Biochemist: The target is the heat-shock protein HslJ from Vibrionaceae, possibly just one domain of it.

Target sequence: MNKSVFASVMALFLSACTNTQSVNVSENAAQESQQATMDVTKTNLQHHHWILTKVNGEPVKVVEGFLPPTLEIGEEFTANGHSGCNRYFGQAELEGDQFRVQGMGSTMMACPEPSMELEQLVTDVLSGWSKVTLTENAIMLNGNANNLEFKLQDWVY

The starting design is an 80-residue minibinder: NKEEKEKEFFKFLFRLYDKVEKKLKKKGDIEKREELIILIFKIIKNFKKGNYKEVMKLFKKLSKEFDVDFFEFFFYFFFN

Predicted structure:
Amino acid sequence: MNKSVFASVMALFLSACTNTQSVNVSENAAQESQQATMDVTKTNLQHHHWILTKVNGEPVKVVEGFLPPTLEIGEEFTANGHSGCNRYFGQAELEGDQFRVQGMGSTMMACPEPSMELEQLVTDVLSGWSKVTLTENAIMLNGNANNLEFKLQDWVY
Amino acid sequence: NKEEKEKEFFKFLFRLYDKVEKKLKKKGDIEKREELIILIFKIIKNFKKGNYKEVMKLFKKLSKEFDVDFFEFFFYFFFN
């Protein structure tokens, strides 16, 4: 079977041509990694004060004279903040990367209409299960219908 | 009615919380602020469960530990 010897020689010659084709492309694609992402744990969520900055990827619209909604998670994984013009407290829960606030007690003041819409949207996301993404400076809650992004706002003493 | 009583209770409770919390933030007393938050949450939890004896106990603790006199308002809400 002398034909097999010719195939072996041709294979060695062709292997030199395929050596460099796609390695550089793969290395460049690997540079897209997200370095700011943090583990979603109770410890990493606790003892921070966050302020809402985006709703569904758009800058939050806050009525003049009102503050953006806030989220704080503290001891015993309790949550509190403002959802619009009303204050809330509840029991936060984390299952894997799924987050919700249960047993919420809140004030029920009549807010200006834009603030009331924002309050309902925020309350719906917080009271239902949402997927958490955490970075050094932000928490994102992806709910069934709406997505919220909060930015870290440390206390000033 | 029951819904109106709950609304007035949370209005009172959160007004009290905001007043005490503001003082603690000015002092930079982080530990005492965390204690306040936990106590307020326990009050809400027991109130929603109808555990009013425990709510009264927790309000007494709040009054003592944060030097707040709210007993007249608490008595008014529960006995009217």
């Amino acid at each position: 079977m002398n034909k097999s010897v010719f195939a072996s020689v041709m294979a060695l010659f062709l292997s030199a041509c395929t050596n460099t084709q796609s390695v550089n492309v793969s290395e460049n694609a690997a540079q897209e990694s997200q370095q700011a992402t943090m583990d979603v744990t109770k410890t990493n969520l606790q003892h921070h004060h966050w302020i809402l900055t985006k709703v569904n990827g758009e800058p939050v619209k806050v009525v003049e004279g009102f503050l953006p909604p806030t989220l704080e998670i503290g001891e015993e994984f309790t949550a509190n903040g403002h959802s619009g013009c009303n204050r809330y407290f509840g029991q936060a829960e984390l299952e894997g990367d799924q987050f919700r606030v249960q047993g919420m007690g809140s004030t029920m003041m009549a807010c200006p209409e834009p603030s009331m819409e924002l309050e309902q949207l925020v309350t719906d996301v917080l009271s239902g299960w949402s997927k958490v993404t955490l970075t050094e400076n932000a928490i994102m809650l992806n709910g069934n219908a709406n997505n919220l992004e909060f930015k870290l706002q440390d206390w000033v003493y | 009615n029951k819904e109106e009583k709950e609304k007035e209770f949370f209005k009172f409770l959160f007004r009290l919380y905001d007043k005490v919390e503001k003082k603690l933030k000015k002092k930079g007393d982080i530990e005492k602020r965390e204690e306040l938050i936990i106590l307020i949450f326990k009050i809400i939890k027991n109130f929603k469960k109808g555990n009013y004896k425990e709510v009264m106990k927790l309000f007494k603790k709040l009054s003592k530990e944060f030097d707040v006199d709210f007993f007249e308002f608490f008595f008014y809400f529960f006995f009217n």

Where does it sit?

Structural biologist: Its first two helices lie across target strands bearing H47, E72, E75, R87 and F89, and reach the M104 to T107 loop and W155. The structures are computed, and every binding outcome is a prediction drawn from them, with nothing measured.

Biochemist: Each step mutates the parent, the best design so far. If it acquires E34P, which way does binding move?

Structural biologist: Downward, the prediction says. E34, in helix 2, hydrogen-bonds to target H47 and the E75 backbone, despite sitting near the like-charged E72. Proline keeps no steady contact and may distort the helix. A new contact between binder K7 and target M108 evidently doesn't compensate.

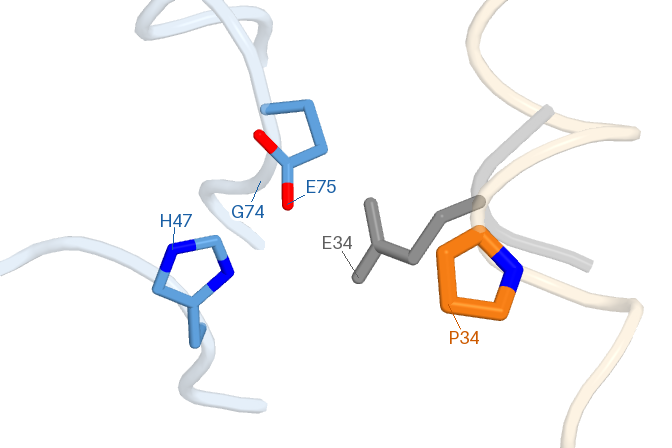
E34P near target H47, G74 and E75, with the old side chain gray, the new one orange and target residues blue. Only one of the repeated predictions is pictured each time, with dashes for its possible hydrogen bonds; a bond that most other predictions lack is treated as absent in the text.

Biochemist: Briefly: Y17Q with I30V, and binding?

Structural biologist: Predicted to impair it greatly. Y17, in helix 1, rests against target R87 and F89, while I30, in helix 2, has no stable contact. The variant can't be placed reliably. Losing the aromatic ring is a plausible cause, but the mutations aren't separated.

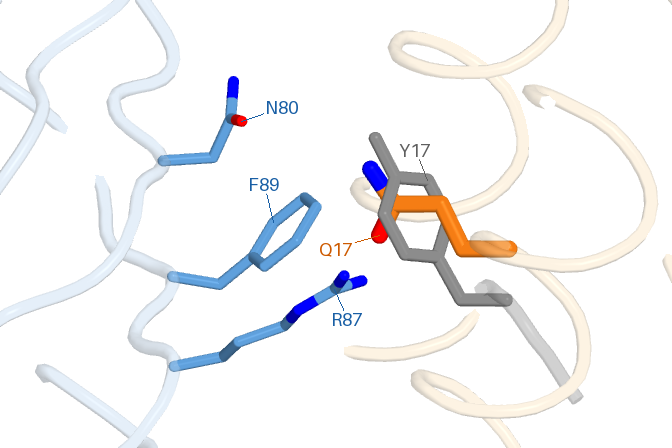
Y17Q beside target N80, R87 and F89.

Biochemist: How does I30R with I37T fare against the parent?

Structural biologist: Worse, by prediction, and its position on the target is uncertain. I37, in helix 2, lies against target F89, and threonine is smaller and more polar. This step alone can't distinguish that change from the added charge at 30.

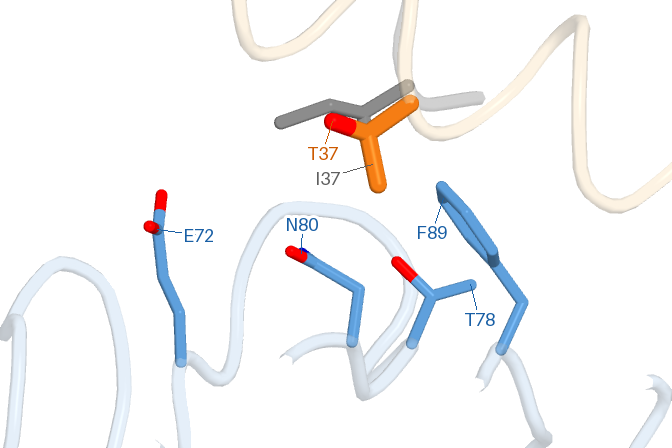
I37T among target E72, T78, N80 and F89.

Biochemist: Suppose the parent takes R33N and F41Y. Up or down?

Structural biologist: Far down in the model, with no dependable binding arrangement. Both are in helix 2. R33 forms a salt bridge with target E72, which neutral asparagine cannot replace. F41 covers target T78, G90 and Q91, where an added hydroxyl might fit poorly. Either could be responsible.

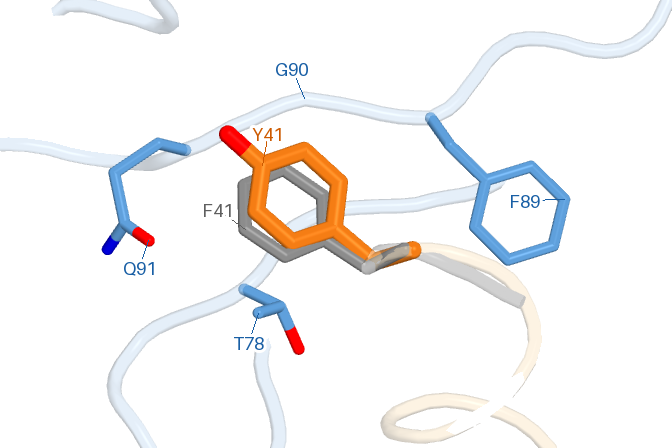
F41Y facing target T78, F89, G90 and Q91.

Biochemist: And K25R with K48R?

Structural biologist: No real predicted effect, so the parent stays. Arginine at 25, in helix 1, still leans on target W155, and at 48, in helix 2, still hydrogen-bonds to the target's M104 backbone. Similar chemistry seems to do similar work, although binder I37 loses touch with target F89.

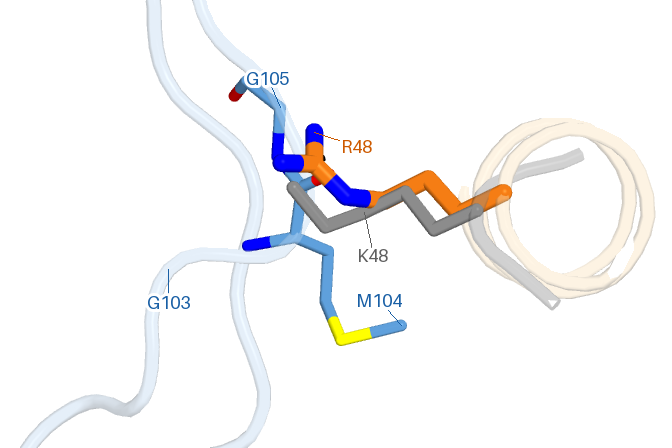
K48R beside target G103, M104 and G105.

Biochemist: How does I37T fare by itself?

Structural biologist: Worse in the prediction, again without a trustworthy placement. So this mutation hurts even without I30R. I infer that the surface around target F89 suits isoleucine's hydrocarbon better than a shorter side chain carrying a hydroxyl.

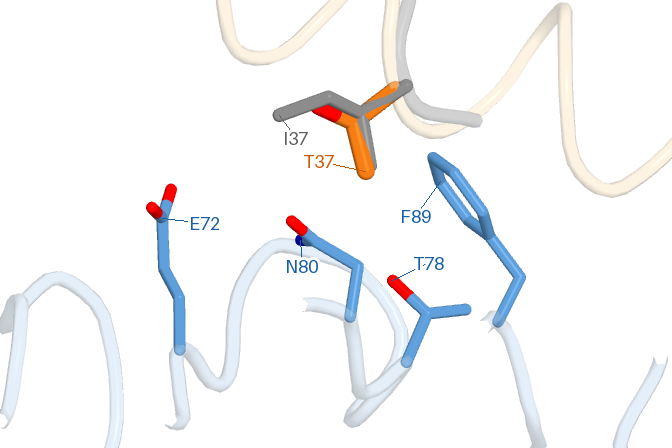
I37T with target E72, T78, N80 and F89.

Biochemist: If the parent acquires F41D, where does binding go?

Structural biologist: Sharply downward, as modelled, and no convincing complex emerges. Aspartate puts a charge where the ring lay over target T78, G90 and Q91. Stripping water from a carboxylate is costly without a compensating partner, which probably explains the drop.

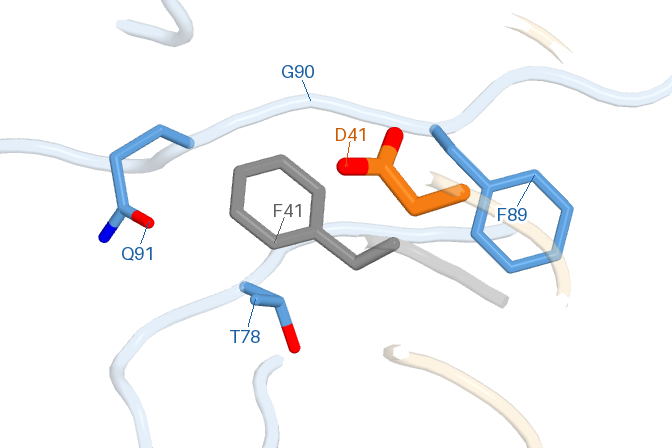
F41D facing target T78, F89, G90 and Q91.

Biochemist: Briefly, I30A with I44P?

Structural biologist: Expected to impair binding greatly, leaving the docking uncertain. I44 touches target F89 from helix 2, whereas I30 has no steady partner. Proline lacks the backbone hydrogen a helix needs, so it is the likelier culprit, though it isn't isolated.

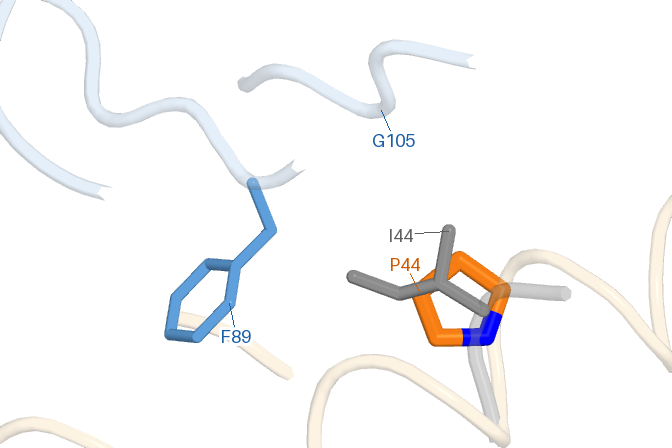
I44P near target F89 and G105, with the variant laid onto the earlier design's pose.

Biochemist: How about R33F with E34R?

Structural biologist: It is predicted to fare worse, with no reliable placement. Phenylalanine can't keep R33's salt bridge to target E72, and arginine reverses the charge of the residue that bonded to target H47 and E75. Moving the positive charge along by one position apparently doesn't substitute for the original pair.

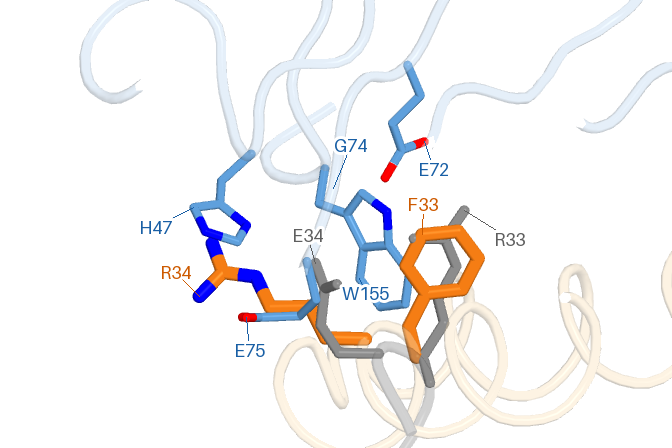
E34R and R33F near target H47, E72, G74, E75 and W155.

Biochemist: Which direction would F14L take binding?

Structural biologist: Downward, according to the model. From helix 1, F14 spans target R87, F89 and the G105 to T107 stretch. Leucine keeps F89, S106 and T107 but misses R87 and G105, and binder E34 lets go of target E75. The broad ring seems to matter beyond being hydrophobic.

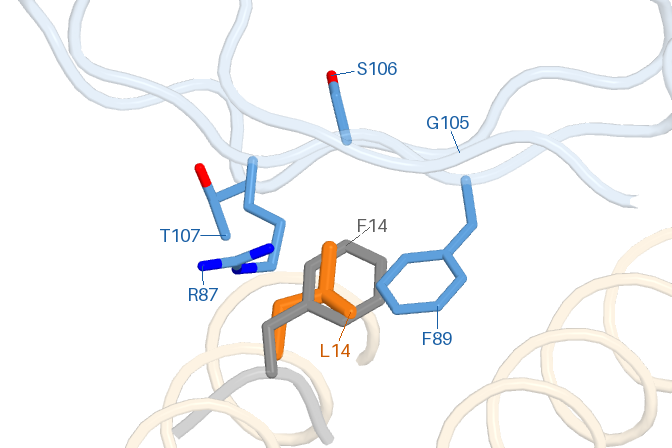
F14L against target R87, F89, G105, S106 and T107.

Biochemist: I38V and binding?

Structural biologist: Predicted to improve it greatly, and this becomes the parent. Valine, in helix 2, meets target E75 and E76 just as isoleucine does. The gains lie elsewhere: binder K25 reaches target Y157, binder I37 reaches target N80, and binder F41 reaches target F89. Perhaps the shorter side chain lets the helix settle closer.

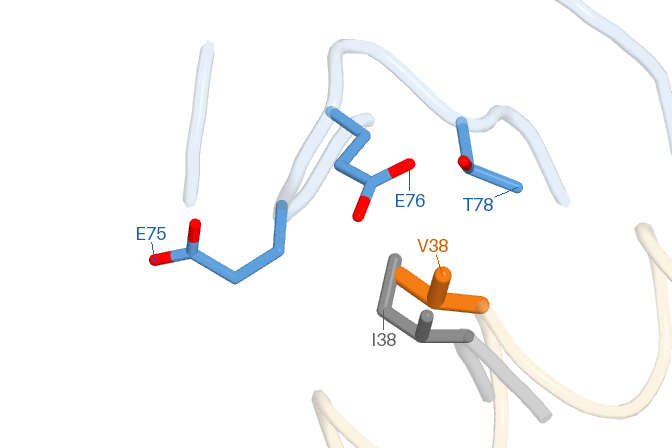
I38V beside target E75, E76 and T78.

Biochemist: How does K11Q with I44V compare with that new parent?

Structural biologist: It fares better in the prediction, and both mutations carry forward. In helix 1, K11 has no steady partner, but glutamine rests on target T107. V44 only grazes target F89, G103 and G105, where isoleucine sat against F89. Binder F10 and K48 gain packing on target S106 and M104 respectively, while binder I37 leaves target N80. Neither mutation can take sole credit.

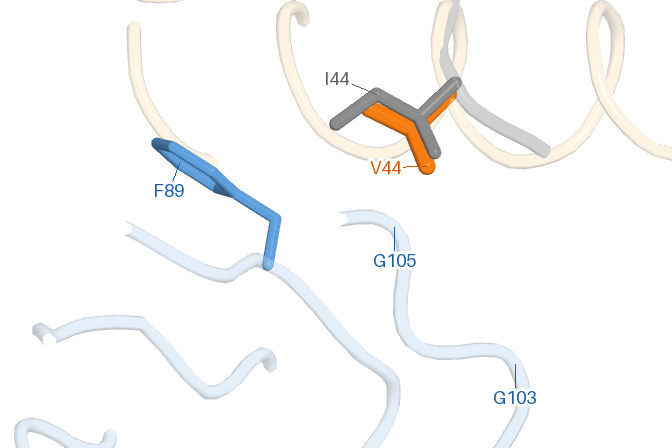
I44V near target F89, G103 and G105.

Biochemist: Suppose we add E3Q and E31D. Which way then?

Structural biologist: The predicted direction is down. Neither position, in helices 1 and 2 respectively, holds the target steadily before or after. Binder Q11 slips off target T107, but the contacts don't really explain the decline.

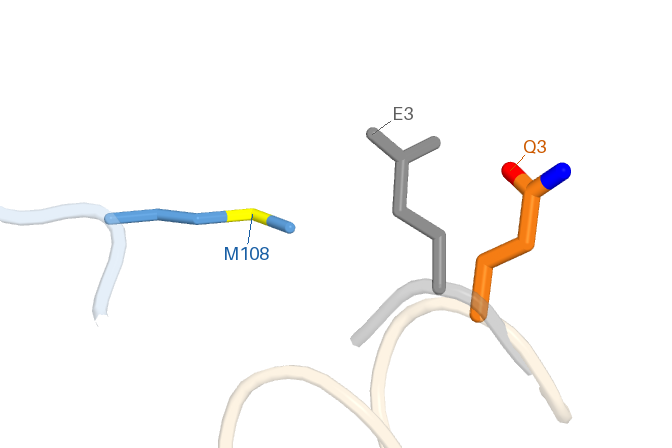
E3Q with target M108.

Biochemist: Briefly, I30K with F41V?

Structural biologist: Expected to improve binding, so the pair joins the parent. K30 lies against target Y157, a contact isoleucine lacks. V41 retains phenylalanine's contacts with target T78, F89, G90 and Q91. A ring is therefore dispensable at 41 in this setting, and nonpolar character may be what counts. Which mutation brings the gain is unresolved.

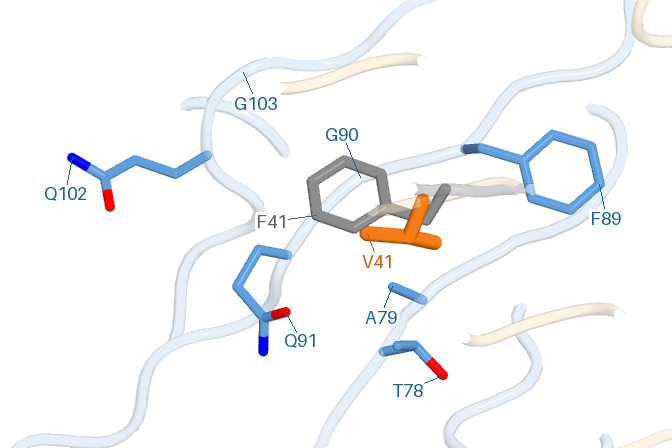
F41V among target T78, A79, F89, G90, Q91, Q102 and G103.

Biochemist: How does K25I fare?

Structural biologist: About equally, by prediction, and it isn't kept. Lysine lies along target W155 and Y157, while isoleucine touches only Y157. With the arginine result, that suggests position 25 tolerates different side chains offering some hydrocarbon surface.

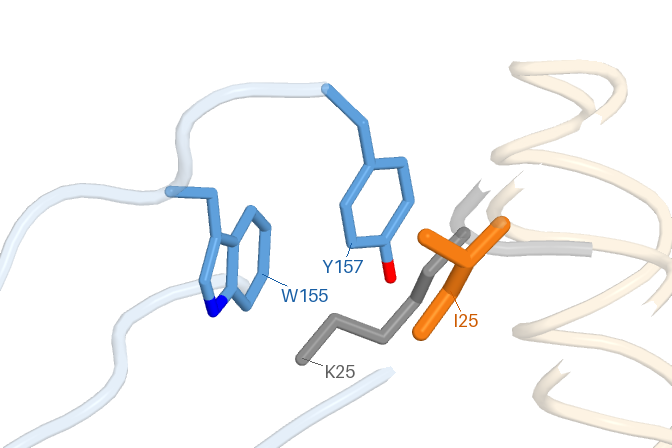
K25I beside target W155 and Y157.

Biochemist: If the parent acquires K45Q and F59L, does binding move?

Structural biologist: It most likely stays flat in the model, so the parent stands. Q45, in helix 2, hydrogen-bonds to the target's G103 backbone, where lysine has no steady contact. Position 59, in helix 3, has no lasting target contact either way. An extra hydrogen bond needn't help, perhaps because it merely replaces one to water.

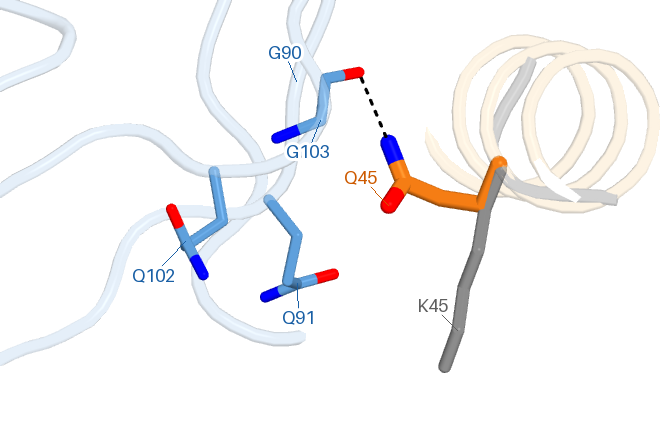
K45Q near target G90, Q91, Q102 and G103.

Biochemist: And K48Q?

Structural biologist: No appreciable predicted effect, and lysine stays. K48 rests on target G103 and M104 and hydrogen-bonds to the M104 backbone. Glutamine trades that packing for backbone bonds to both residues. Since arginine also serves, hydrogen bonding seems more relevant than charge.

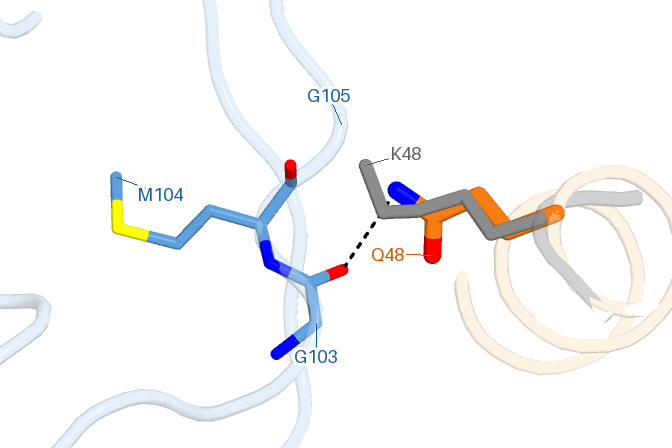
K48Q beside target G103, M104 and G105.

Biochemist: Which design comes out best overall?

Structural biologist: The one combining K11Q, I30K, I38V, F41V and I44V. It is predicted to bind far better than the start, with a confidently modelled interface, although Q11 and I37 are not among its steady contacts.

Final sequence: NKEEKEKEFFQFLFRLYDKVEKKLKKKGDKEKREELIVLIVKIVKNFKKGNYKEVMKLFKKLSKEFDVDFFEFFFYFFFN

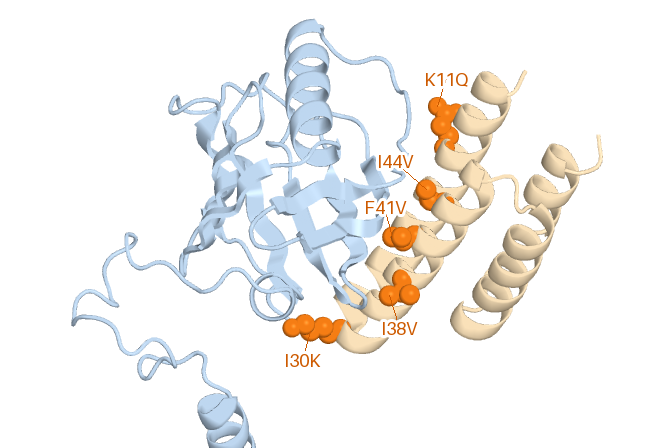
The final complex, with the target pale blue, the binder pale orange and side chains that differ from the start as orange spheres.

Biochemist: So what does this target want from a binder?

Structural biologist: The predictions favor nonpolar cover around target F89, supplied by binder F14, Y17, I40 and V41. Position 14 prefers a broad ring to leucine, and the ring at 17 looks worth keeping. Helix 2 does well with compact hydrophobic side chains: valine at 38 most clearly, valine at 41 and 44 on paired evidence, and isoleucine over threonine at 37.

Around that patch, the favored designs keep salt bridges from binder D18 to target R87 and binder R33 to target E72, plus binder E34's hydrogen bonds to target H47 and E75. Lysines at 25 and 30 lie against target Y157, and position 48 offers a hydrogen-bond donor to the target's M104 backbone. The predictions argue against proline in helix 2, aspartate at 41, and disrupting the charged pair at 33 and 34.